Residue replacements in a minibinder against a Roseimaritima DUF4174 protein

The target is a DUF4174 domain-containing protein from Roseimaritima, possibly one domain of it.

Target sequence: MSDPNAFQPVLVIVDGAPALWRLSEPVEGSQSDGGALALAVFSDAERANQYGQSELGAGRFRIETPDPQVTVRVLAACVQQGVAVAVLNPTGTTAGRAFDLKAILRRVREQLRAGEPLQF

Starting binder sequence: QILKEFPLDKGGIGFARLELEDGEVVIRFYIRVKKQVLEFEDKIPADSPNLKEKIDKHIKNQEKIFKIIMD

Structure prediction before any mutation:
Amino acid sequence: MSDPNAFQPVLVIVDGAPALWRLSEPVEGSQSDGGALALAVFSDAERANQYGQSELGAGRFRIETPDPQVTVRVLAACVQQGVAVAVLNPTGTTAGRAFDLKAILRRVREQLRAGEPLQF
Amino acid sequence: QILKEFPLDKGGIGFARLELEDGEVVIRFYIRVKKQVLEFEDKIPADSPNLKEKIDKHIKNQEKIFKIIMD
């Protein structure tokens, strides 16, 4: 069973920035062709570490689990740079589900305007 | 040590505070949304070339980021 709100933002940080993952196919609803970059996110540190070790190599990355407000800033910065999606638990050529970053930010905006705590 | 405080987006969204800590300029953003204050922090080495321009860029970027969040 999947939870459409199960966005879990464990991040792999490379050179001070979140790791991006190259999409092999266009994302539905995106104007990007295949080869566009997506934000890599991970459901736990073990998967993030496996990704970092396999794709980047030991000593080349850090794992961070930012709090919700820092996460929102990361997502907004990605959108500002033209990154339209996050992908869950990428492994080389495959990934779990994709999340539309603008849709996540729209939900965050509704929560903030209602004075509610940030929830993912 | 606090160096300066100033309003963001002409006082519409909050304020920033510049502090000097351990050889770094720390820019702390305090952004008010309804009943809560969102806090963010950027750090720039105090000996950076073009320090004022870098600080201004961080501030402008934070204002842009907030507009993206709230748009």

All structures and binding effects here are computational predictions, not experimental measurements.

Design 1 applies Q36→M + F40→Y + K67→R to the starting binder, the first baseline. Binder Q36 hydrogen-bonds to the backbone of target E116, F40 rests against target Q69 and R73, and K67 has no stable contact. The predicted binding outlook is strongly negative. No reliable binding mode emerges. Methionine cannot make the glutamine's side-chain hydrogen bond, but three simultaneous replacements leave the cause open.

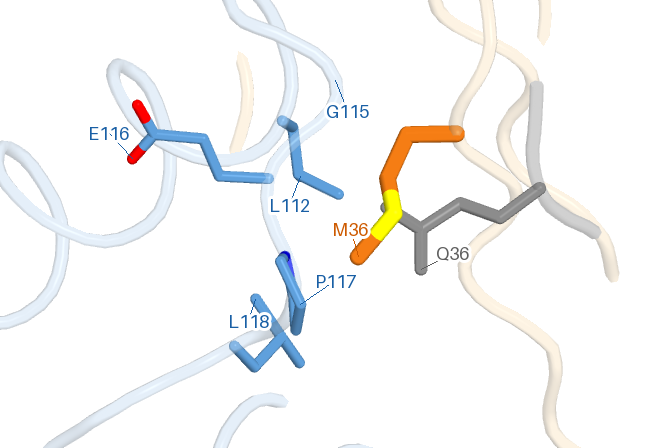
Q36→M near target L112, G115 and E116, with the old side chain gray, the new one orange and target residues blue. Throughout, dashed lines are the polar contacts of just the one model drawn; a bond that most other predictions lack is treated as absent in the text.

Design 2 is K10→Q + D47→S + I68→V. Only I68 has steady contacts, with target A76 and Q80. This is probably a better binder, by prediction, and becomes the baseline. V68 also reaches target V79 and makes a backbone hydrogen bond to target R109, while S47 stays clear. Binder Q10 and K34 gain hydrogen bonds to the backbone of target R113, which binder M70 lets go. The smaller valine may seat the helix better, and removing lysine's charge may ease the approach to R113, though neither is tested alone.

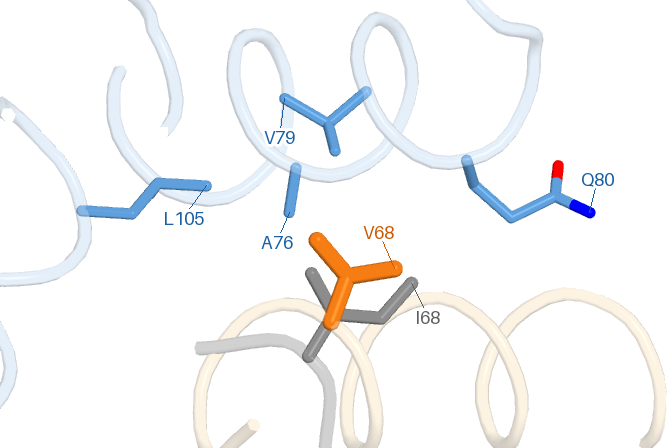
I68→V beside target A76, V79, Q80 and L105.

Design 3 is Q36→L + I65→A. Q36 lies against target L112 and G115 and bonds to the E116 backbone, while I65 covers target R73 and A77. The pair is predicted to be strongly affinity-lowering. The binder cannot be placed with confidence. Leucine gives up a hydrogen bond and alanine removes nonpolar bulk, and either could matter.

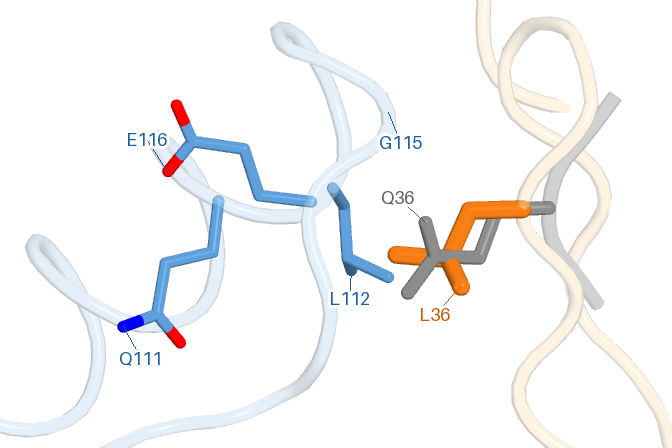
Q36→L near target L112, G115 and E116.

Design 4 is E41→D + D42→S. E41 makes a backbone hydrogen bond to target R73, and D42 forms a salt bridge with it. The binder is expected to lose much affinity relative to the baseline. D41 keeps its bond, but S42 only grazes R73, and binder V68 loses its bond to target R109. The missing salt bridge is the likeliest cause, since a short, neutral serine cannot balance arginine's charge.

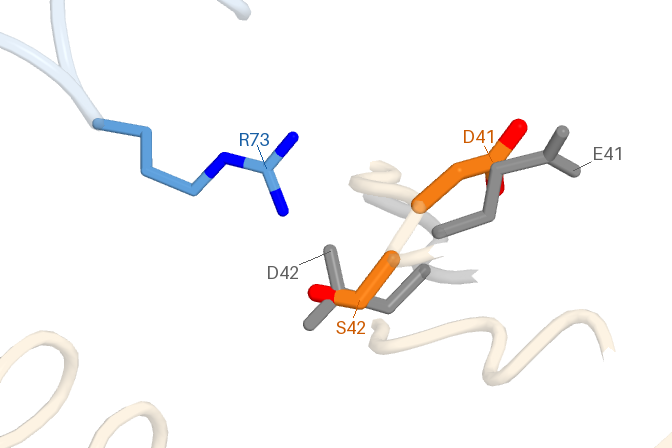
E41→D + D42→S beside target R73.

Design 5 is F29→A + V37→F + D42→S. F29 brushes target R73, V37 brushes target Q69, and D42 supplies the salt bridge. Against the baseline, it likely loses heavily on predicted binding. No dependable complex is found. The acid is gone again, and shrinking F29 may also hollow out the binder's own core.

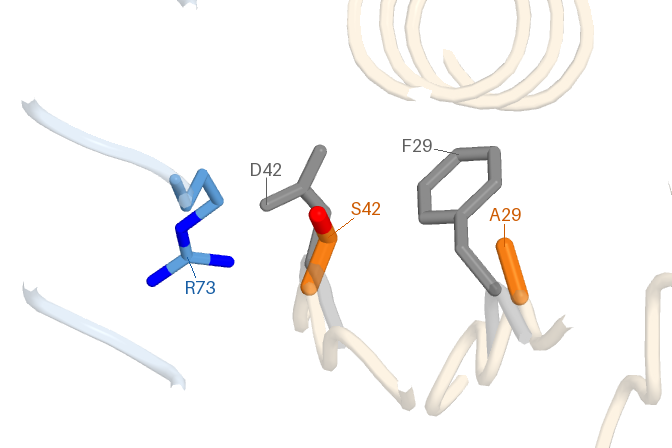
D42→S + F29→A near target R73.

Design 6 is L38→M + F40→Y. L38 touches target Q69, L112 and L118, and F40 touches target R73. The predicted binding outlook is positive, and both replacements enter the baseline. M38 keeps Q69 and L112. Y40 lies against Q69 and R73 and hydrogen-bonds to the Q69 backbone, although binder K34, E41 and V68 lose hydrogen bonds. Tyrosine plausibly helps by adding a hydroxyl while keeping the ring. It was also in design 1, so its value seems to depend on the accompanying residues.

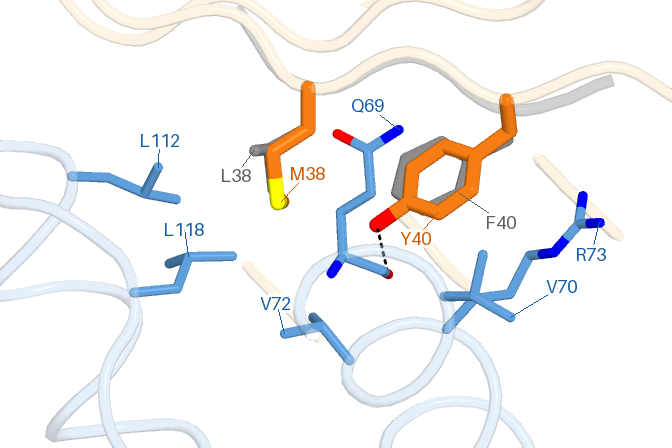
L38→M + F40→Y among target Q69, R73, L112 and L118.

Design 7 is E39→N + V68→E. The E39 backbone bonds to target Q69, and V68 nestles against target A76, V79 and Q80. This is probably a much worse binder, and the prediction settles on no clear placement. Asparagine could in principle keep a backbone bond, so suspicion falls on the charged glutamate facing a largely nonpolar patch.

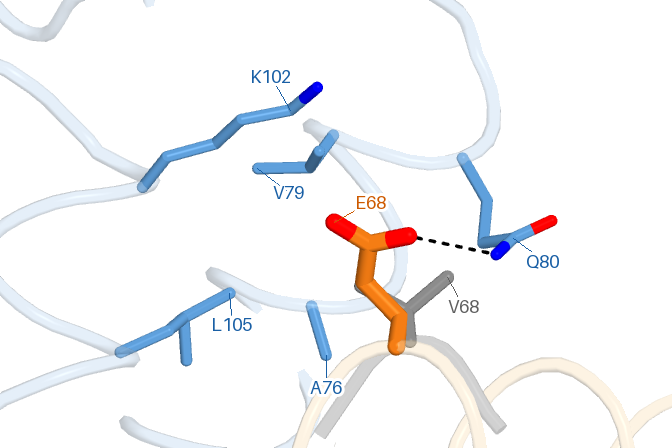
V68→E beside target A76, V79 and Q80.

Design 8 is Y40→H + Q62→W + I69→L + M70→K. Y40 engages target Q69 and R73, and Q62 hydrogen-bonds to R73. Binder I69 touches target V72 and A76 and bonds through its backbone to target R109, which M70 also touches. The set is predicted to lower affinity sharply. Its position on the target is uncertain. Tryptophan may crowd R73 and lysine may repel R109, but the effects cannot be separated.

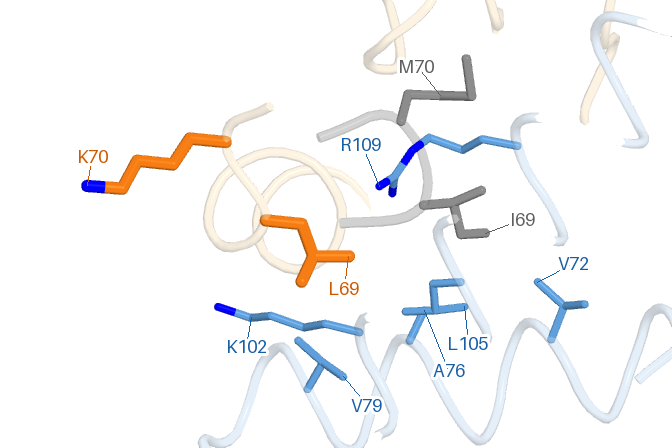
I69→L + M70→K, overlaid on the baseline pose, near target V72, A76 and R109.

Design 9 is V33→A + Y40→N + D71→S. V33 touches target L112 and R113, Y40 engages target Q69 and R73, and D71 makes a backbone hydrogen bond to target R109. A large loss in affinity is expected. Most contacts persist, including both hydrogen bonds, but N40 no longer rests against Q69, and binder M38 shifts from target L112 to V72 and L118. Smaller side chains probably bury less surface, and serine removes a negative charge near R109.

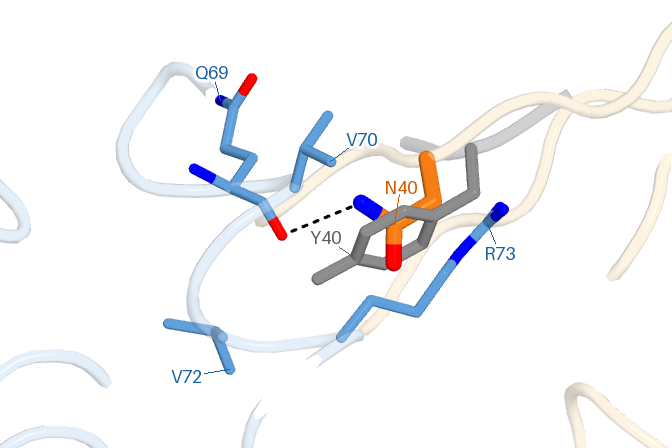
Y40→N beside target Q69, V70, V72 and R73.

Design 10 is K34→R + Q36→F + Y40→F + D42→E. K34 touches target R113, Q36 sits by target L112, G115 and E116, and Y40 and D42 hold target Q69 and R73. In prediction, it likely loses to the baseline by a wide margin. No convincing binding mode appears. The phenylalanines remove two hydrogen-bonding groups, and the longer glutamate may misalign the salt bridge.

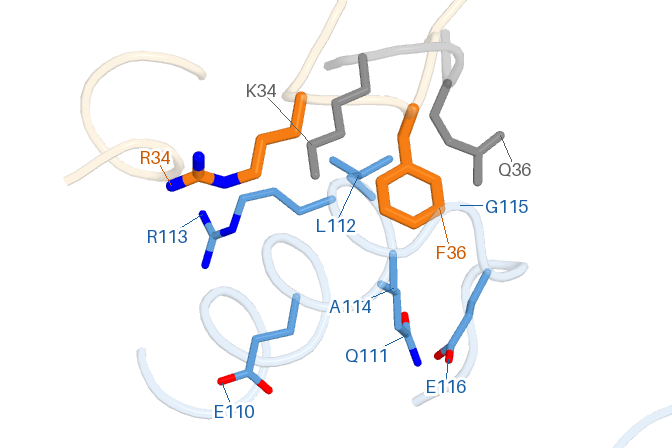
Q36→F + K34→R, overlaid on the baseline pose, along target E110 to E116.

Design 11 is E39→W + D42→N. E39 bonds through its backbone to target Q69, and D42 pairs with target R73. The computed binding outlook is very negative. The complex is poorly defined. Asparagine keeps aspartate's size without its charge, which again points to the salt bridge, although the bulky tryptophan could share the blame.

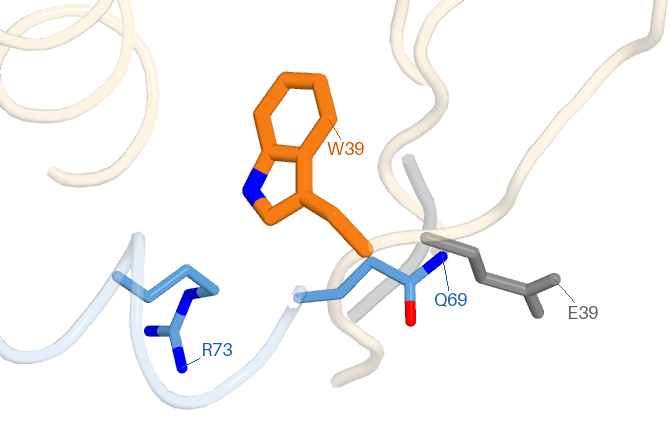
E39→W near target Q69 and R73.

Design 12 is Q10→M + K34→R + E39→Y. Q10 now touches target R109, K34 touches target R113, and E39 bonds to target Q69. This is predicted to be a far worse binder. It has no trustworthy placement, so contacts offer no explanation. One possibility is that losing an acid makes the binder less suited to this arginine-rich surface.

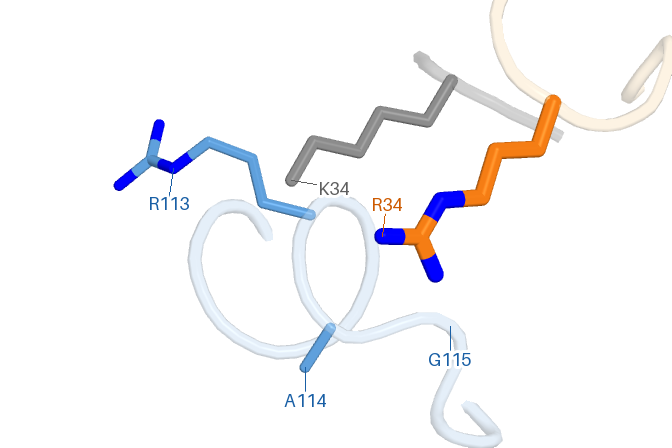
K34→R, overlaid on the baseline pose, beside target R113, A114 and G115.

Design 13 is Q36→H + D71→N. Q36 touches target L112 and G115 and bonds to the E116 backbone, while the D71 backbone bonds to target R109. The pair is computed to be strongly affinity-lowering. H36 preserves its predecessor's contacts, but N71 keeps only a glancing touch with R109. As in design 9, removing the acid may weaken attraction to that arginine.

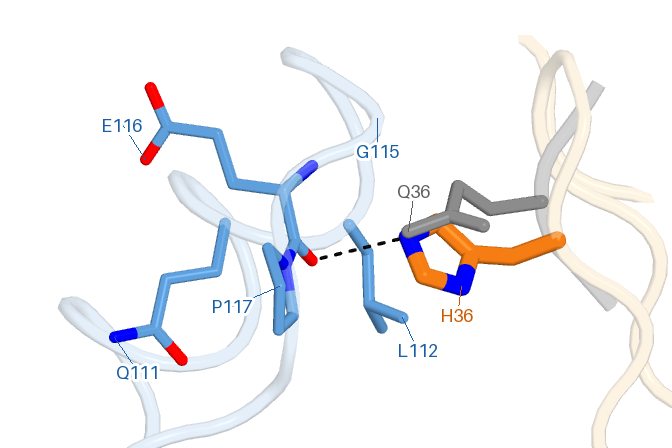
Q36→H beside target L112, G115 and E116.

Design 14 is I31→L + K35→P + Q36→M + M38→L. I31 and K35 lack stable contacts, Q36 engages target L112, G115 and E116, and M38 touches target Q69 and L112. The binder is expected to gain affinity, and this design becomes the baseline. P35 settles against target R113 and G115, as binder V33 and K34 release R113. M36 keeps L112 and G115 without the hydrogen bond, L38 matches methionine's contacts, and L31 stays clear. Proline may stiffen the loop while removing a positive charge near R113. With M36 present here, the E116 bond appears dispensable and cannot readily explain designs 1 and 3 alone.

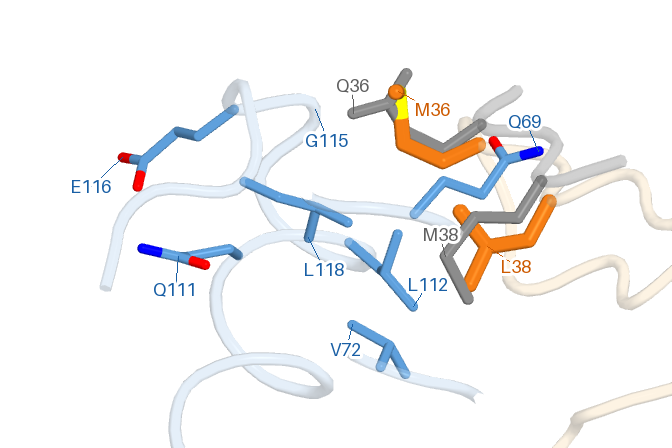
Q36→M + M38→L near target Q69, L112, G115 and E116.

Design 15 is Q10→M + P35→M + L38→Y + Y40→I. Q10 now hydrogen-bonds to target R113, P35 touches target R113 and G115, L38 touches target Q69 and L112, and Y40 bonds to the Q69 backbone. Against the baseline, it likely loses badly on modelled binding. Both new methionines lose touch with the target, and I40 keeps its packing without the hydrogen bond. Y38 reaches target L118 and the E116 backbone, but binder M36 leaves L112. The new contacts apparently cannot repay the lost hold on R113 and Q69.

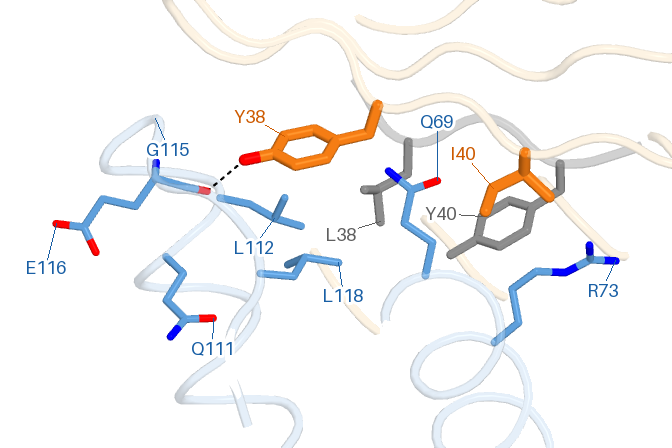
L38→Y + Y40→I among target Q69, R73, L112, E116 and L118.

Design 16 is E39→Y + Y40→L + Q62→V + I65→A. E39 and Y40 bond to target Q69, Q62 bonds to target R73, and I65 covers target R73 and A77. The predicted binding outlook is strongly negative. The binder moves elsewhere, with Y39 making backbone bonds to target P18 and L20, and L40 touching target L20, W21 and L37. Stripping several contacts around Q69 and R73 probably leaves too little to hold the original site.

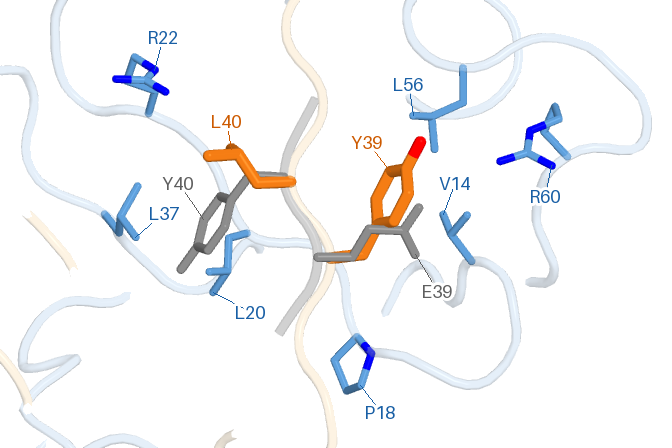
Y40→L + E39→Y near target P18, L20 and L37, with the baseline binder overlaid on this design's pose.

Design 14 is the best overall, with a confidently modelled interface and far better predicted binding than the start. It carries K10→Q + I31→L + K35→P + Q36→M + F40→Y + D47→S + I68→V, with leucine restored at position 38.

Final binder sequence: QILKEFPLDQGGIGFARLELEDGEVVIRFYLRVKPMVLEYEDKIPASSPNLKEKIDKHIKNQEKIFKVIMD

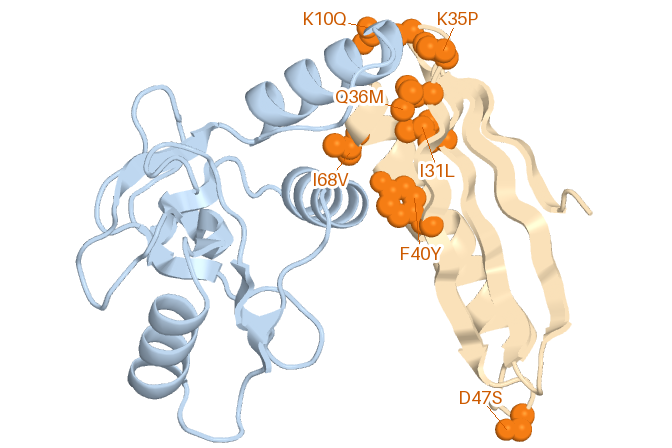
The final complex, with the target pale blue, the binder pale orange and side chains that differ from the start as orange spheres.

Although replacements were always tested in groups, the predictions favor a binder that surrounds target R73 with an aspartate at 42, a hydrogen-bonding glutamine at 62, an isoleucine at 65 and a tyrosine at 40. That tyrosine and the backbone of E39 also bond to target Q69. Binder V68 and I69 suit the nonpolar patch of target V72, A76 and V79, while M70 and the acidic D71 meet target R109. Around target L112, R113 and G115, the predictions favor nonpolar V33, P35, M36 and L38, with a polar glutamine at 10. They disfavor designs that remove the acids at 39, 42 or 71, put a charge at 68 or 70, shrink I65, or give position 40 a side chain smaller than tyrosine.